# Tuning a minibinder against a Rhizobium histidine kinase

The target is a histidine kinase from Rhizobium, or possibly one domain of it: MRLLIVEDEPGIALVIEDVAIDAGFEITGIAGNMSEALQLGSEADIAIIDVRLGDGITGPSIARALFSGFGLGVVYFTMNPDLIASPEERPVVTKPAGPERIVDALSMAAKNARPRTNRVASGHTFH

The starting design is a helical minibinder of 82 residues: SLEEAIARGERLARLYTPEEVEELMEDPEGVPEAILILQAYLREDPGDRQVRRILARGYARVGSPSPIQRAIWEEVRRRRNQ

Predicted structure:
Amino acid sequence: MRLLIVEDEPGIALVIEDVAIDAGFEITGIAGNMSEALQLGSEADIAIIDVRLGDGITGPSIARALFSGFGLGVVYFTMNPDLIASPEERPVVTKPAGPERIVDALSMAAKNARPRTNRVASGHTFH
Amino acid sequence: SLEEAIARGERLARLYTPEEVEELMEDPEGVPEAILILQAYLREDPGDRQVRRILARGYARVGSPSPIQRAIWEEVRRRRNQ
Repeated sequence: MRLLIVEDEPGIALVIEDVAIDAGFEITGIAGNMSEALQLGSEADIAIIDVRLGDGITGPSIARALFSGFGLGVVYFTMNPDLIASPEERPVVTKPAGPERIVDALSMAAKNARPRTNRVASGHTFH
Repeated sequence: SLEEAIARGERLARLYTPEEVEELMEDPEGVPEAILILQAYLREDPGDRQVRRILARGYARVGSPSPIQRAIWEEVRRRRNQ
């Protein structure tokens, strides 16, 4: 399963990456803002997203765009859970968190991913 | 300049092992130099987990990265995202 990390703090992004690789995820990339996240989103299955980023409080908008546009399973990993207008819509894990909580966050994102259909799509995704 | 910082890190990476860079970070004044070296290692081997772990600690030690440190990180990120 391919992970996009949306986090503008280098140290936190690197910790998430290390934990995710150790848990068996492939890393699509690390994005620090909305533009980078949208460029990488087509290459990912899940995303872990900070609410506050280098371009502002853009995490929620990124999450909606990645889910709506690419079907990515999304989890927030943030110190700012109160900035999420619809917190029940997507899973949230509050940082700081150890490796086990990060793996839990990634697992929650994986559960919420839309099924990646084969090329043949089994007829269920073209509506 | 950004180019001079990158070139400095690349030169120093030929002189320091990752373990020696970690020792440089015992002194807070050594942490900015250590970050440059570790970023040079990652540009050559993005998959080096030891280097990534040490670099994560370096960033934690500085708290808020300087503008030059952020610019170098953005370059590393671009190479990794290819």

The site of interest on the target mixes nonpolar and acidic surface. Its helices supply P10, G11, L14, V15, I21 and L40, along with the acidic E17, D18, D22 and E36. G29, I30 and A31 lie in a strand, while D8, E9, T28 and G32 sit in loops.

No affinity experiments stand behind what follows: structures and outcomes alike are predictions. At each step, a script makes one or more replacements in the current lead, the best binder so far. That is initially the starting design, which cannot be placed on the target with confidence.

## Step 1: R52W, R77M and N81V

Nonpolar side chains replace the binder's R52 in helix 4 and its R77 and N81 in helix 5, none of which has assignable contacts. With these replacements, the modelled complex seems more loosely bound. The variant has no reliable placement either, so contacts cannot explain the loss.

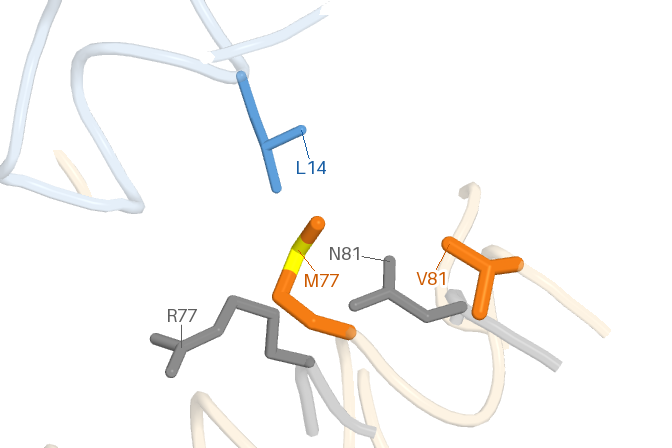
R77M and N81V, with the old binder laid onto the new pose, old side chains in gray, new ones in orange and target L14 in blue. In every panel, a dashed line is a polar contact in that particular model; some don't hold up in repeat predictions, and the text doesn't count them.

## Step 2: Y59E, R70E and R77Q

The binder's Y59 in helix 4 and R70 in helix 5 become glutamates, and R77 becomes glutamine. Their original partners are unknown. With these replacements introduced, the predicted affinity falls. The binding geometry stays uncertain, though a more negative binder plausibly suits an acidic site poorly.

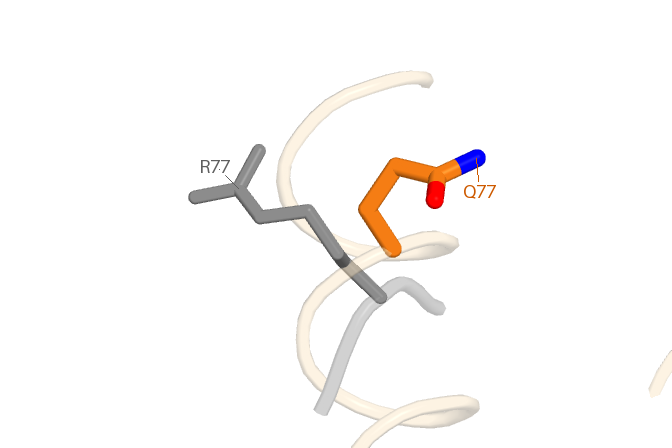
R77Q, with the old binder laid onto the new pose and no target residue near enough to draw.

## Step 3: R77W

The binder's R77, still without known partners, becomes a bulky tryptophan. R77W appears to impair predicted binding to the target. There are no dependable contacts to inspect, but this lone replacement suggests that arginine's charge or flexibility is useful here.

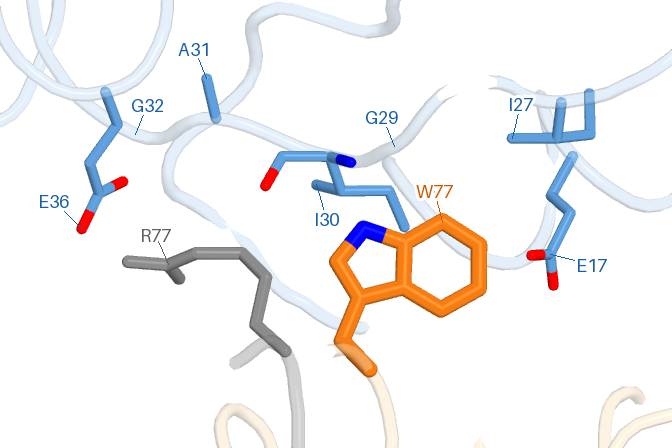
R77W with target E17, I27, G29, I30, A31, G32 and E36.

## Step 4: V62S, W73F and N81R

In the binder, V62 of helix 4 becomes serine, while W73 and N81 of helix 5 become phenylalanine and arginine. What the old residues touch is unresolved. Should the binder carry all three, its affinity is expected to fall. The variant's placement is also unclear, and no single replacement can be blamed.

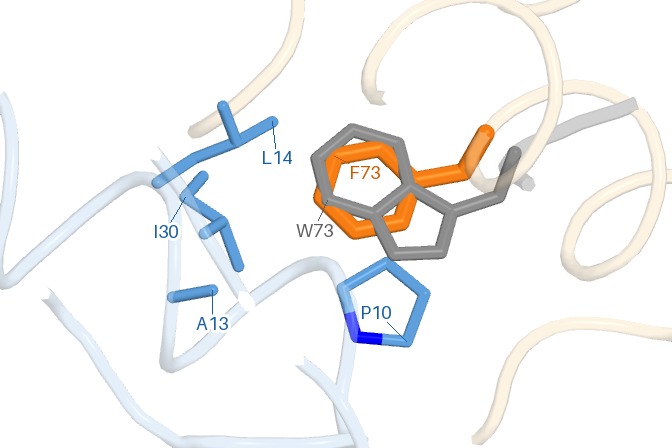
W73F with target P10, A13, L14 and I30.

## Step 5: L55Y

Tyrosine replaces the binder's L55, a helix 4 residue with no established contacts. The predicted effect is a looser hold on the target. A larger ring with a polar tip may fit less well than leucine, but there is no trustworthy pose to confirm it.

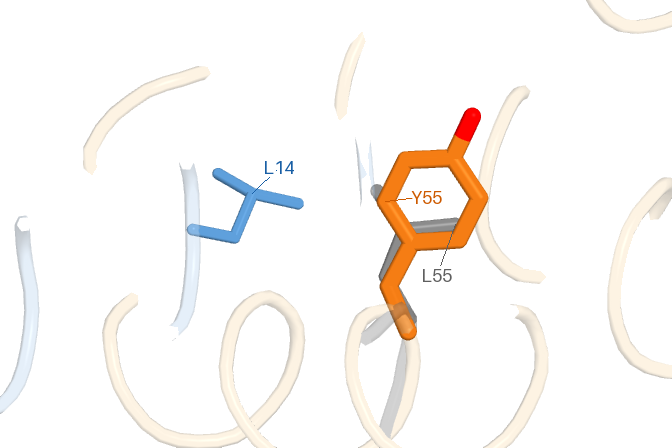
L55Y beside target L14.

## Step 6: R57K

The binder's R57 in helix 4, its contacts likewise undefined, becomes lysine. With R57K, the modelled complex seems about as tightly bound. The pose remains unsettled, and keeping the positive charge may be why little changes. The starting design is still the current lead.

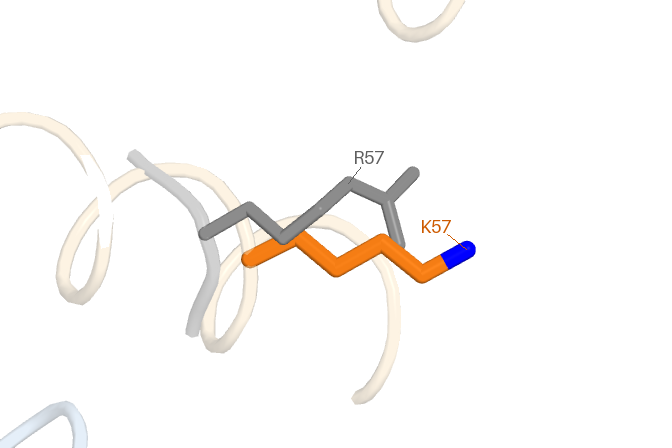
R57K, with no target residue close enough to show.

## Step 7: L15E, V21A and D48N

These replacements fall in the binder's helix 1, helix 2 and a loop, respectively, at positions with no assigned partners. With them introduced, the predicted affinity rises, and the variant becomes the current lead.

The binder now has a credible pose, yet its E15, A21 and N48 make no lasting contact with the target, so direct contacts do not explain the gain. Removing a negative charge just before helix 4 might ease the approach to an acidic surface, but the three effects cannot be separated.

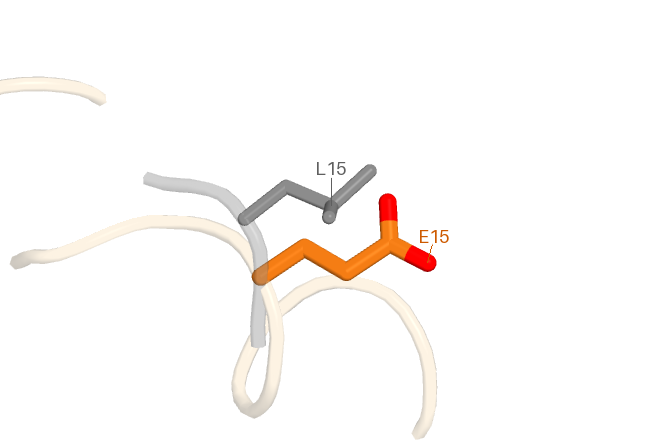
L15E, with no target residue within drawing range.

## Step 8: R80G

The binder's R80 in helix 5 forms a salt bridge with target E17, and glycine removes that side chain. R80G appears to improve predicted binding greatly, and it joins the current lead.

G80 has no stable partner. Elsewhere, binder N81 settles against target G29, while binder Y59 leaves target L14 and binder R77 leaves target A31. Perhaps the old salt bridge holds helix 5 in an awkward position, or glycine lets the helix end adjust. A contact that looks attractive by itself need not help the whole interface.

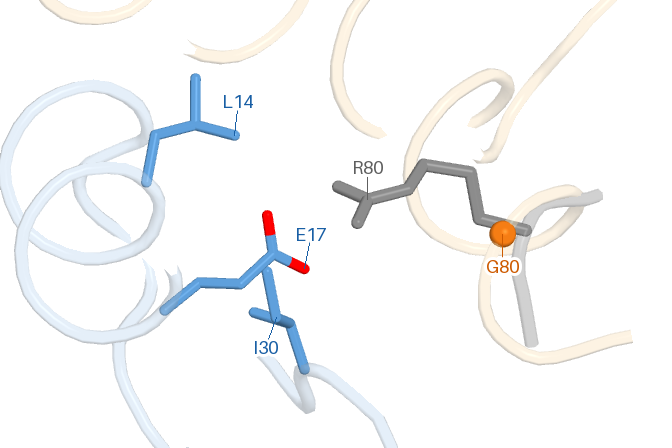
R80G with target L14, E17 and I30.

## Step 9: N81V

Valine replaces the binder's N81, which rests against target G29 and L40 and hydrogen-bonds to the backbone of target I30. Should the binder carry N81V, its affinity is expected to fall sharply.

V81 only grazes target I27 and T28, and a new hydrogen bond from binder R49 to the backbone of target D18 does not compensate. Valine's side chain cannot hydrogen-bond as asparagine's amide does, so the end of helix 5 probably loses its anchor on the strand. The current lead keeps N81.

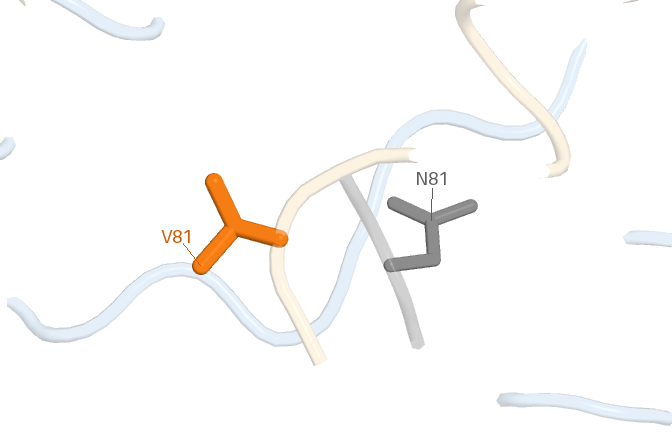
N81V, with the old binder laid onto the new pose and no target residue close enough to draw.

## Step 10: W73F

The binder's W73 lies against target P10, L14 and I30, and the replacement is the smaller phenylalanine. The computed effect is a looser hold on the target.

F73 still meets target P10 and L14 but loses I30. Tryptophan's larger ring system seems better able to span the nonpolar surface from helix to strand. W73 stays.

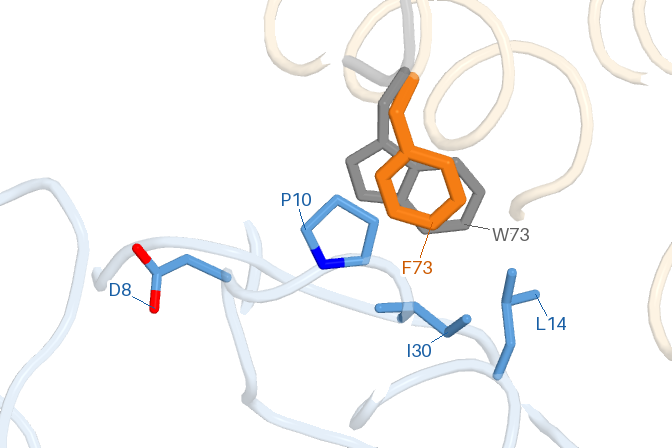
W73F with target D8, P10, L14 and I30.

## Step 11: R49W, R52N and W73D

In binder helix 4, R49 forms salt bridges with target D18 and D22 and leans on I21, while R52 lies against target L14 and E17 and pairs with the latter's charge. They become tryptophan and asparagine, and binder W73, over target P10, L14 and I30, becomes aspartate. With these replacements, the modelled complex seems far more loosely bound.

The binder can no longer be placed reliably, and the variant is dropped. Losing complementary charges and putting an acid over a nonpolar patch could both contribute, in unknown shares.

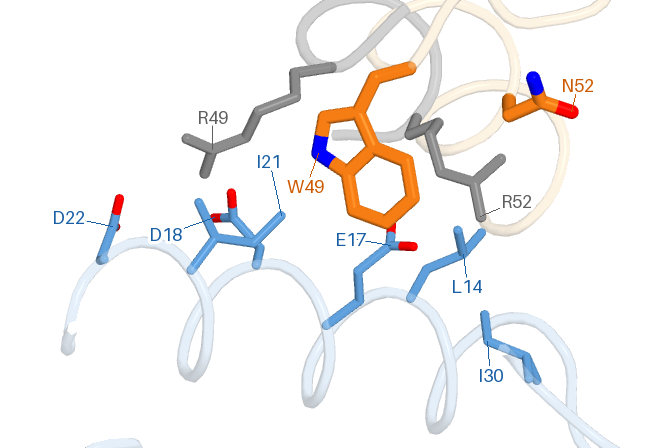
R49W and R52N, with the variant laid onto the earlier design's pose, among target L14, E17, D18, I21, D22 and I30.

## Step 12: V51A

The binder's V51 in helix 4, which has no persistent contact with the target, becomes alanine. With V51A introduced, the predicted affinity rises, and the replacement is carried into the current lead.

A51 does not engage the target either, so contacts offer no explanation. Alanine favors helices more than valine does, and it may steady the stretch that carries the binder's R49 and R52.

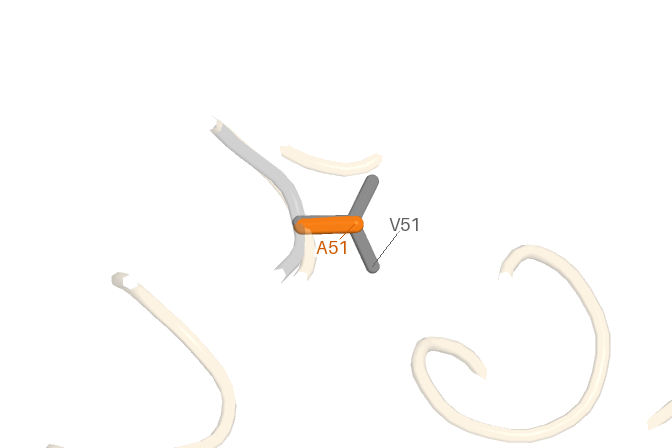
V51A, with no target residue near enough to appear.

## Step 13: A60S, W73F and E74R

The binder's A60 in helix 4 has no regular partner, its W73 covers target P10, L14 and I30, and its E74 in helix 5 sits near the similarly charged target E36. Together, A60S, W73F and E74R appear to have little effect on predicted binding, so the current lead stands.

S60 brushes target G11, and F73 this time keeps tryptophan's partners and adds target A13. R74 removes the like-charge pairing but finds no steady partner. Meanwhile, binder R77 loses its hydrogen bond to the backbone of target I30, and binder R78 its salt bridge with target E36. Gains and losses may simply cancel.

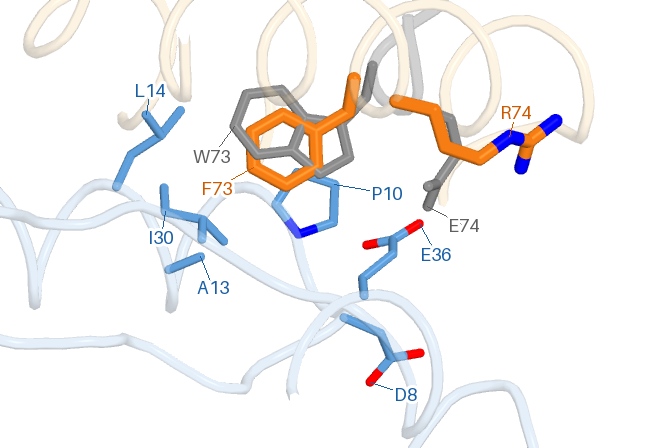
W73F and E74R with target D8, P10, A13, L14, I30 and E36.

## Step 14: R77P

In the current lead, R77 lies against target I30, hydrogen-bonds to its backbone and forms a salt bridge with target E36. Should the binder carry proline here, its affinity is expected to fall steeply.

P77 has no lasting contact, and the pose shifts. Binder R78 and R79 move onto target I30 and T28, respectively, while binder N81 loses target G29, I30 and L40. Beyond removing arginine's interactions, proline probably distorts helix 5. The replacement is not kept.

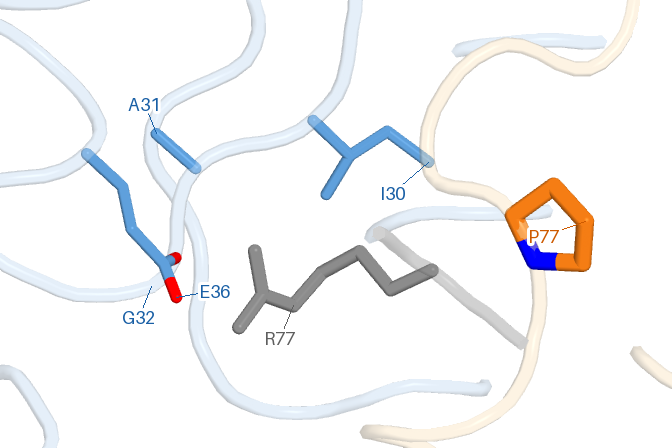
R77P with target I30, A31, G32 and E36.

## Step 15: R77G

Glycine now replaces the binder's R77, the partner of target I30 and E36. The predicted effect is a much looser hold, and the current lead is unchanged.

G77 does not engage the target, and binder N81 slips off target G29 and L40. Binder E74 is no longer close to target E36, but any relief is insufficient. Glycine, like proline, can weaken a helix. Since tryptophan also fares worse in the starting design, however, the missing arginine is the likeliest common cause.

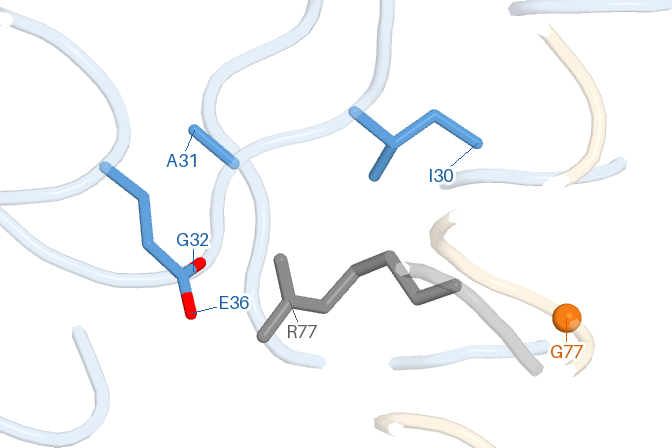
R77G with target I30, A31, G32 and E36.

## Step 16: R8V, P65F and W73F

Valine replaces the binder's R8 in helix 1, which has no consistent target contact. Phenylalanine replaces both its P65, a loop residue touching target P10, and its W73, which spans target P10, L14 and I30. With these replacements, the modelled complex seems far more loosely bound, and none is kept.

V8 finds no partner, F65 still touches target P10, and F73 loses target I30. Binder A56 gains target V15 and binder R70 gains target P10, but binder Y59 leaves P10 and binder N81 leaves target G29. W73F may contribute, as in step 10, though the larger drop suggests that the accompanying changes matter too.

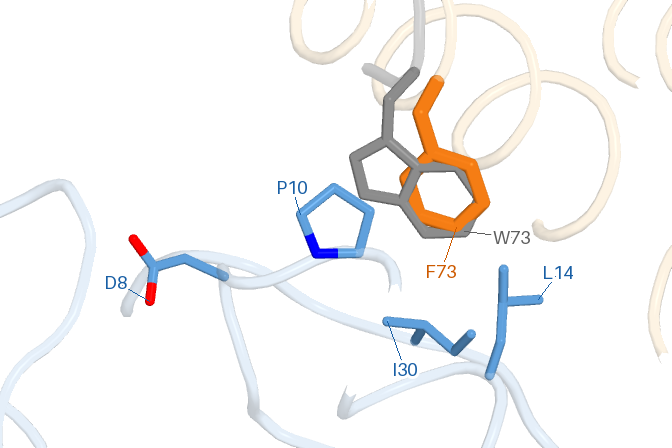
W73F with target D8, P10, L14 and I30.

## What this target wants from a binder

The best design is the one from step 12, carrying L15E, V21A, D48N, V51A and R80G: SLEEAIARGERLAREYTPEEAEELMEDPEGVPEAILILQAYLREDPGNRQARRILARGYARVGSPSPIQRAIWEEVRRRGNQ

It is predicted to bind far better than the start, with a confidently modelled interface. None of its new residues steadily touches the target, which suggests that they help indirectly, through how the existing side chains are presented.

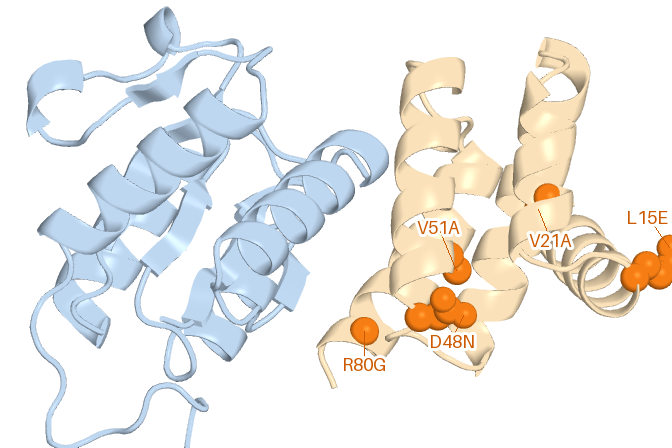
The whole final complex, with the target in pale blue, the binder in pale orange and side chains that differ from the start as orange spheres.

The predictions favor long, positive side chains facing the target's acids. In binder helix 4, R49 and R53 pair with target D18 and D22, and R52 with target E17. In helix 5, R70 pairs with target D8 and E9, and R77 and R78 with target E36. Among these arginines, only R77 is tested alone.

Over the nonpolar patch, they favor a large aromatic residue at binder position 73, where tryptophan reaches target P10, L14 and I30. Binder L55 and A56 add packing against target L14, binder Y59 covers target P10 and G11, and binder P65 also meets P10. Along the strand, they favor side chains that can both pack and hydrogen-bond to the backbone of target I30, as binder R77 and N81 do. Small residues are preferred at binder positions 51 and 80.

The predictions argue against proline, glycine or tryptophan at binder position 77, valine at 81, tyrosine at 55 and phenylalanine alone at 73. They also warn against removing the arginines at 49 and 52 while making 73 acidic, and against keeping binder R80 merely because it forms a salt bridge.